# Side-chain changes in a minibinder against a RelE/StbE toxin

The target was a bacterial addiction module toxin of the RelE/StbE family. The site covered its N-terminal helices, nearby loops and a stretch of strand.

Target sequence: MDKVTKALKALNEYERKVAKLILEKIIRKDFSNLDIKKLKSREDIFRIRKGKIRIIYRIDKKGEVFILTIERRSDKTYKGL

Starting binder, a helical design of 67 residues: QSPDEQVVAALITLIRRLAGSGKSPDSAVAAFSRAWDLYSGANFNDPEQKRRALREIFEEYERWRSQ

The two are predicted to dock like this:
């Protein structure tokens, strides 16, 4: 099972609503109020982060957005507890 | 390729097409919202509901594309 499929299947109800809102903003090309980081290896690849959700996308020279992957960070035992 | 993987692949393809289109952002968001709701509403333990969701996601994309 590939990583994206695993991530989407693991989303809870709240996380599905969050992912939906982020993806709607991406479709509108509205990147305001998103936690975005450029990946070191590529000038055209970015990561959006919200809670446990990560969305990786590419922007081409025309400004068109391509979703590369969607990830869910796994819950790990809370070491700081 | 499992039905869940096929549904997710279709959804990702739709998102990529909608994000890169020259069409109205509002129409693209509406098509995405319906497809996402079909995916989110599918019973994860029922393969038939997953296959139905796949078919309906494809149909939403085709309706949007033909406009």
């Amino acid at each position: 099972m590939d990583k994206v499929t695993k991530a989407l299947k693991a989303l809870n109800e709240y996380e599905r609503k969050v992912a939906k809102l982020i993806l709607e903003k991406i479709i509108r090309k509205d990147f305001s109020n998103l936690d975005i980081k450029k990946l070191k290896s590529r000038e055209d690849i970015f990561r959006i982060r919200k809670g446990k959700i990560r969305i990786i996308y590419r922007i081409d020279k025309k400004g068109e957005v391509f979703i590369l992957t969607i990830e869910r960070r796994s819950d790990k035992t809370y070491k700081g507890l | 390729q499992s039905p869940d993987e096929q549904v997710v692949a279709a959804l990702i393809t739709l998102i990529r097409r909608l994000a890169g289109s020259g069409k109205s952002p509002d129409s693209a968001v509406a098509a995405f919202s319906r497809a996402w709701d079909l995916y989110s509403g599918a019973n994860f333990n029922d393969p038939e509901q997953k296959r139905r969701a796949l078919r309906e996601i494809f149909e939403e994309y085709e309706r949007w594309r033909s406009q």

All the structures and outcomes here were computed, and none was checked at the bench. Each candidate was made by changing the current lead, the best binder design so far, and was compared with it.

## I to F at position 12, S to A at position 66

I12, in the binder's first helix, rested against target V4, while S66 in its third helix had no stable contact. For this variant, the interface was predicted to bind better, and it became the current lead.

F12 kept target V4 and also reached I67 and I70, although binder Y39 stopped packing against target L8. The larger ring probably bridged helix and strand, but the changes were not tested separately.

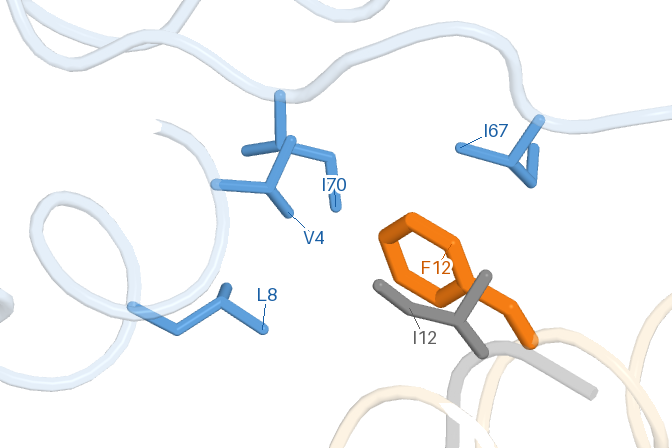
I to F at position 12, with the old side chain gray, the new one orange, and target V4, L8, I67 and I70 blue. In every panel, a dashed line is a polar contact in that particular model; the discussion ignores those that don't recur across predictions.

## E to Q at position 5, R to Y at position 16

Binder E5 touched target M1 and T5, and binder R16 had no consistent partner in this lead. The candidate was predicted to perform worse and was dropped.

Q5 only grazed target M1, D2 and T5, while Y16 lay against target F66. A looser hold on the N-terminus may have outweighed the aromatic contact.

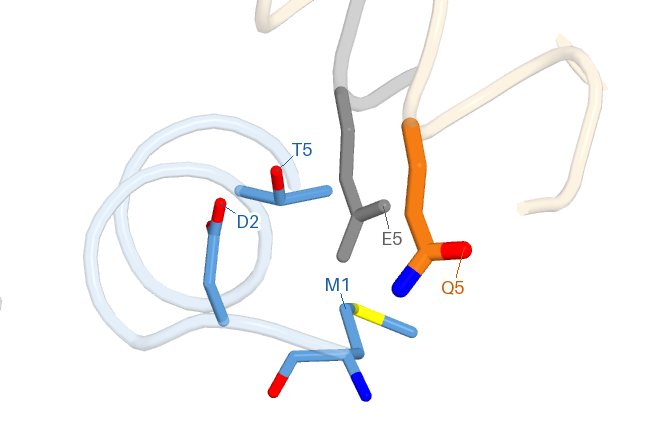
E to Q at position 5, beside target M1, D2 and T5.

## A to S at position 19, Q to S at position 49

Binder A19 brushed target I27, K29 and V65, whereas binder Q49 made no lasting contact. Together, the serines boosted predicted binding, and both were carried forward.

S19 packed against target V65 and hydrogen-bonded to its backbone, while its own backbone bonded to target K29. S49 stayed unengaged, so the small hydroxyl at 19 was the likelier contributor.

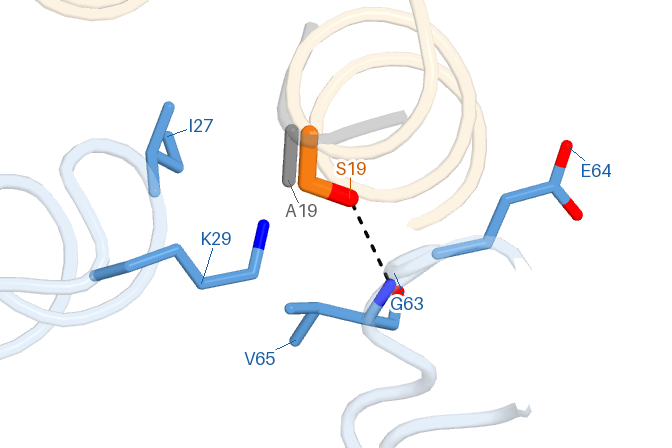
A to S at position 19, near target I27, K29 and V65.

## F to Y at position 12, R to F at position 16

Binder F12 contacted target V4, L8, I67 and I70. Binder R16 now lay along target E64 and F66, forming a salt bridge with E64. The variant's computed affinity decreased sharply, so the lead stood.

Y12 merely skimmed target I67, and F16 kept F66 but lost E64. A hydroxyl in a greasy patch, the missing charge, or both could have been responsible.

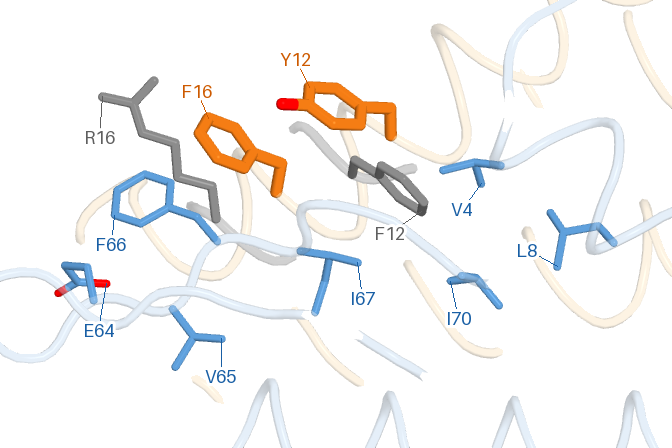
F to Y at position 12 and R to F at position 16, with target V4, E64, F66, I67 and I70.

## V to L at position 7

V7, in the binder's first helix, had no steady partner on the target. Leucine left the design a stronger binder in the prediction, making this the current lead.

L7 had no steady partner either, so the contacts did not explain the gain. Leucine's greater preference for helices is one possibility.

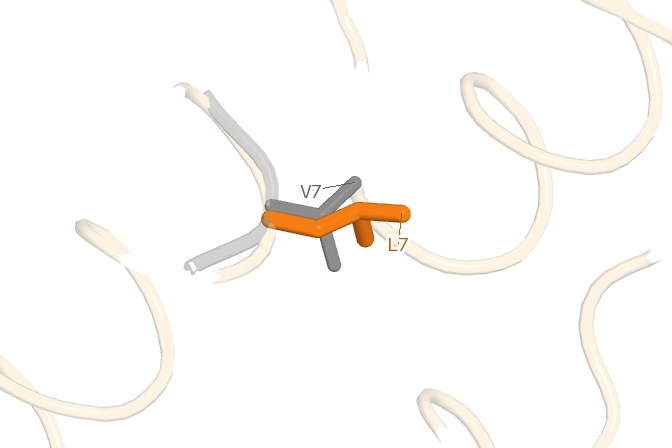
V to L at position 7, with no target residue close enough to draw.

## F to Y at position 12, V to F at position 29

Binder F12 sat against target V4, I67 and I70, and V29 in the binder's second helix met target E24, I27 and R28. My read on the prediction: probably a large loss in affinity. Neither change was kept.

Y12 hydrogen-bonded to the backbone of target L68 but lost I67, and F29 lost target I27. The new bond apparently could not repay the lost hydrophobic packing.

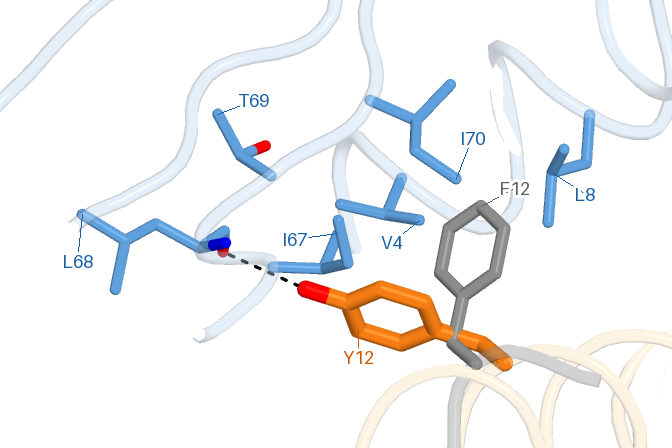
F to Y at position 12 near target V4, I67, L68 and I70, with the old binder laid onto the new pose.

## D to A at position 4, R to L at position 16

Binder D4 touched target M1 and paired with K9, while binder R16 touched target F66 and paired with E64. The resulting interface was predicted to bind far worse, and the lead stayed.

A4 only brushed target T5. L16 still packed against target E64 and F66, which suggested that losing the salt bridges together was costly.

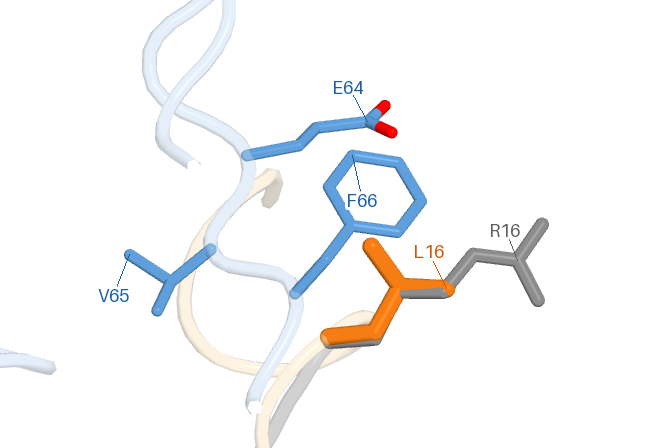
R to L at position 16, beside target E64, V65 and F66.

## I to S at position 15

Binder I15 nestled among target L23, I27, V65 and I67. In the model, the serine form performed worse than the current lead and was set aside.

S15 reached only target I27. Serine was probably too short and polar to fill this hydrophobic hollow.

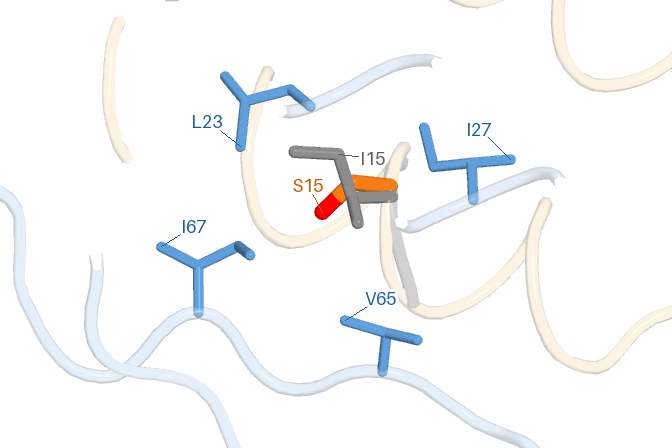
I to S at position 15, among target L23, I27, V65 and I67.

## S to N at position 19, P to K at position 25

Binder S19 hydrogen-bonded to target K29 and V65, and binder P25 lightly touched target R28. The pair greatly reduced predicted binding and was discarded.

N19 kept target V65 but lost K29, K25 lay against target R28, and binder I15 lost target L23 and V65. Crowding at 19 or like charges meeting at 25 could each have contributed.

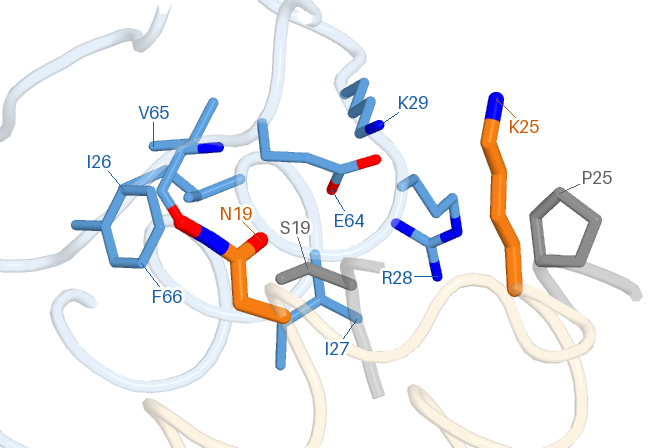
S to N at position 19 and P to K at position 25, near target R28, K29 and V65.

## D to P at position 4, R to F at position 16

Binder D4 and R16 formed salt bridges with target K9 and E64, respectively. This variant's modelled affinity decreased, leaving the lead in place.

P4 scarcely reached target D2, and F16 packed against target E64 and F66 without pairing charges. Again, the lost salt bridges were a plausible cause.

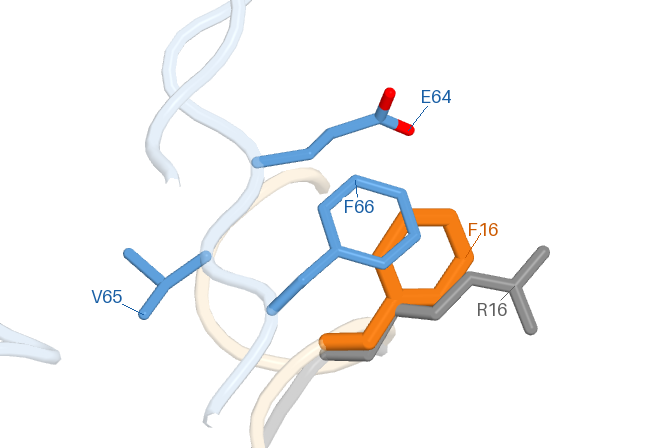
R to F at position 16, beside target E64, V65 and F66.

## E to D at position 5, V to I at position 8

Binder E5 contacted target M1, D2 and T5, bonding to the D2 backbone despite their like charges. Binder V8 touched target T5 and L8. The changes left a binder predicted to be about equally good, and were not adopted.

D5 kept target M1 and hydrogen-bonded to T5, while I8 added target M1 and V4. Binder R16 lost its salt bridge, so gains and losses may have cancelled.

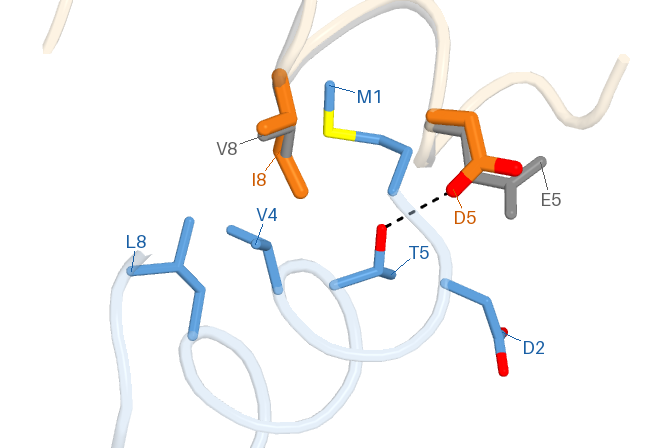
E to D at position 5 and V to I at position 8, with target M1, D2, V4, T5 and L8.

## D to W at position 26, F to N at position 32

Binder D26 formed a salt bridge with target R28, and binder F32 covered target L23, E24 and I27. Going by the model, this was probably a severe loss in affinity, and the lead held.

The candidate could not be placed reliably on the target, leaving its contacts unknown. Removing a charge pair and a hydrophobic ring may have undermined the second helix's grip.

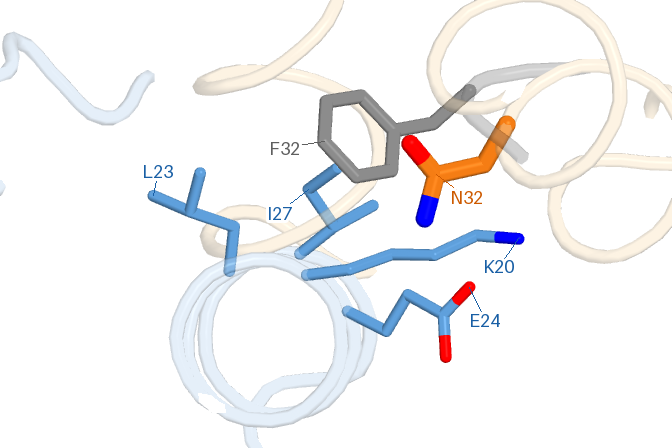
F to N at position 32 near target L23, E24 and I27, with the variant laid onto the earlier pose.

## S to V at position 19

Binder S19 made hydrogen bonds to target K29 and the V65 backbone. With valine there, the interface was expected to bind worse, so serine stayed.

V19 packed against target I26, I27, V65 and I67, but those hydrogen bonds disappeared, as did binder R16's salt bridge. Extra nonpolar contact seemed a poor substitute for well-placed polar bonds.

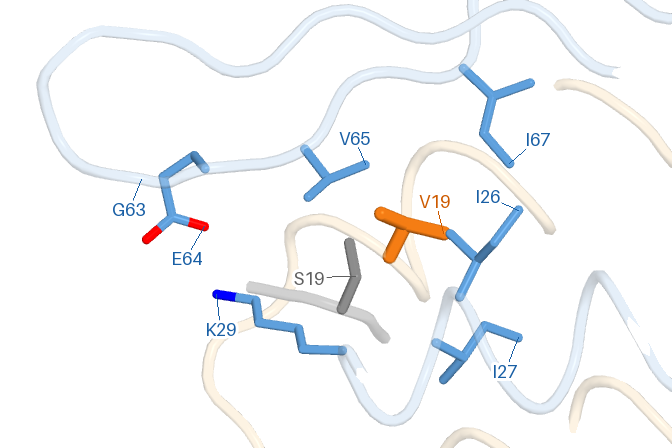
S to V at position 19, among target I26, I27, K29, V65 and I67.

## D to P at position 26, D to L at position 37

Binder D26 and D37 formed salt bridges with target R28 and K20, respectively. Replacing them reduced computed binding steeply, and the candidate was dropped.

No trustworthy binding arrangement emerged. The acids may have aligned the second helix along the target's basic residues, though proline could also have disturbed the backbone.

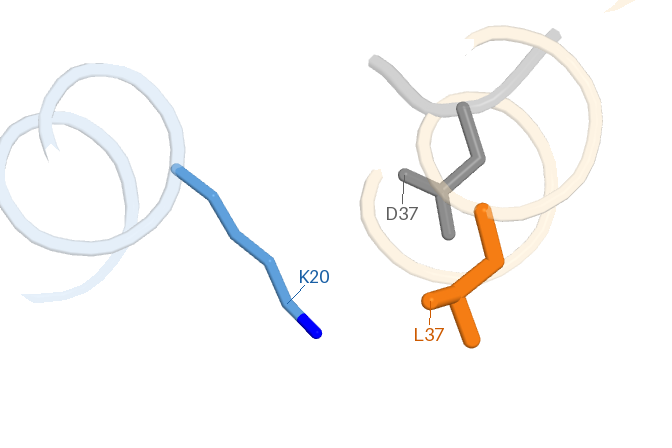
D to L at position 37, beside target K20.

## W to K at position 36

Binder W36 lay across the target's R16, A19, K20 and L23. The lysine variant's predicted affinity fell heavily, and the lead was unchanged.

The model found no convincing placement. Lysine presumably could not replace the broad ring, and it brought positive charge to an already basic patch.

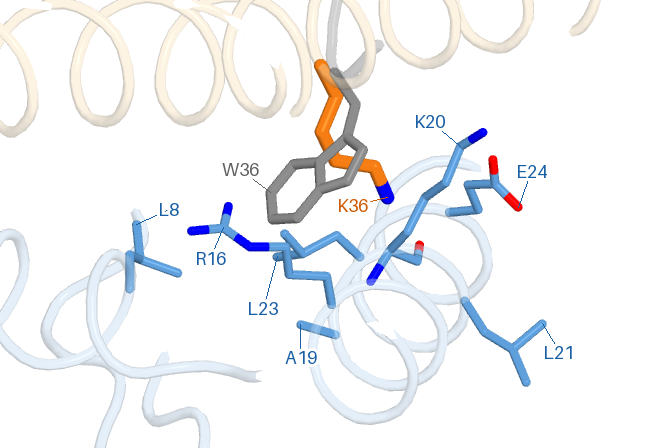
W to K at position 36 near target R16, A19, K20 and L23, with the variant laid onto the earlier pose.

## F to R at position 32

Binder F32 rested on target L23, E24 and I27. Arginine left the design a much weaker binder by prediction and was not kept.

Its position on the target was uncertain. Despite the nearby acid, target E24, a charged side chain probably suited L23 and I27 poorly.

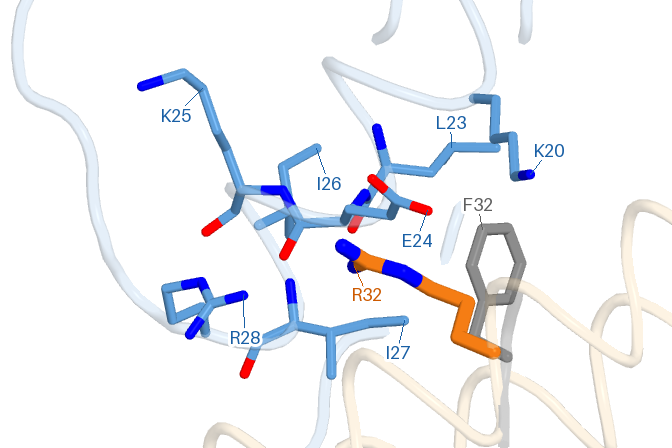
F to R at position 32 near target L23, E24 and I27, with the variant laid onto the earlier pose.

## The best design and what the target wants

The best design came from the V to L candidate at position 7. It also carried I to F at position 12, A to S at position 19, Q to S at position 49 and S to A at position 66. It was predicted to bind far better than the start, with a confidently modelled interface.

Final sequence: QSPDEQLVAALFTLIRRLSGSGKSPDSAVAAFSRAWDLYSGANFNDPESKRRALREIFEEYERWRAQ

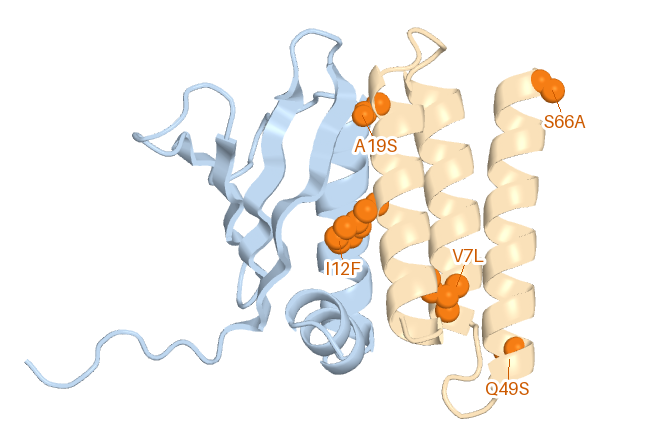
The final complex, with the target pale blue, the binder pale orange and side chains that differ from the start as orange spheres.

On the binder's first helix, the predictions favored hydrophobic F12 and I15 between the target's helices and strand, a small hydrogen-bonding serine at 19, and leucine at 7 despite its lack of steady contact. Binder D4 and R16 complemented target K9 and E64, although neither was changed alone. Positions 5 and 8 tolerated a conservative pair of changes.

On the second helix, they favored aromatic F32 and W36 around target L23, compact V29 against target I27, and acidic D26 and D37 facing target R28 and K20. The evidence for 26, 29 and 37 came only from paired changes.

The clearest things to avoid were positive residues in place of the rings at 32 and 36, serine at 15 and valine at 19. Tyrosine at 12 was also suspect, since both candidates carrying it were predicted to bind far worse.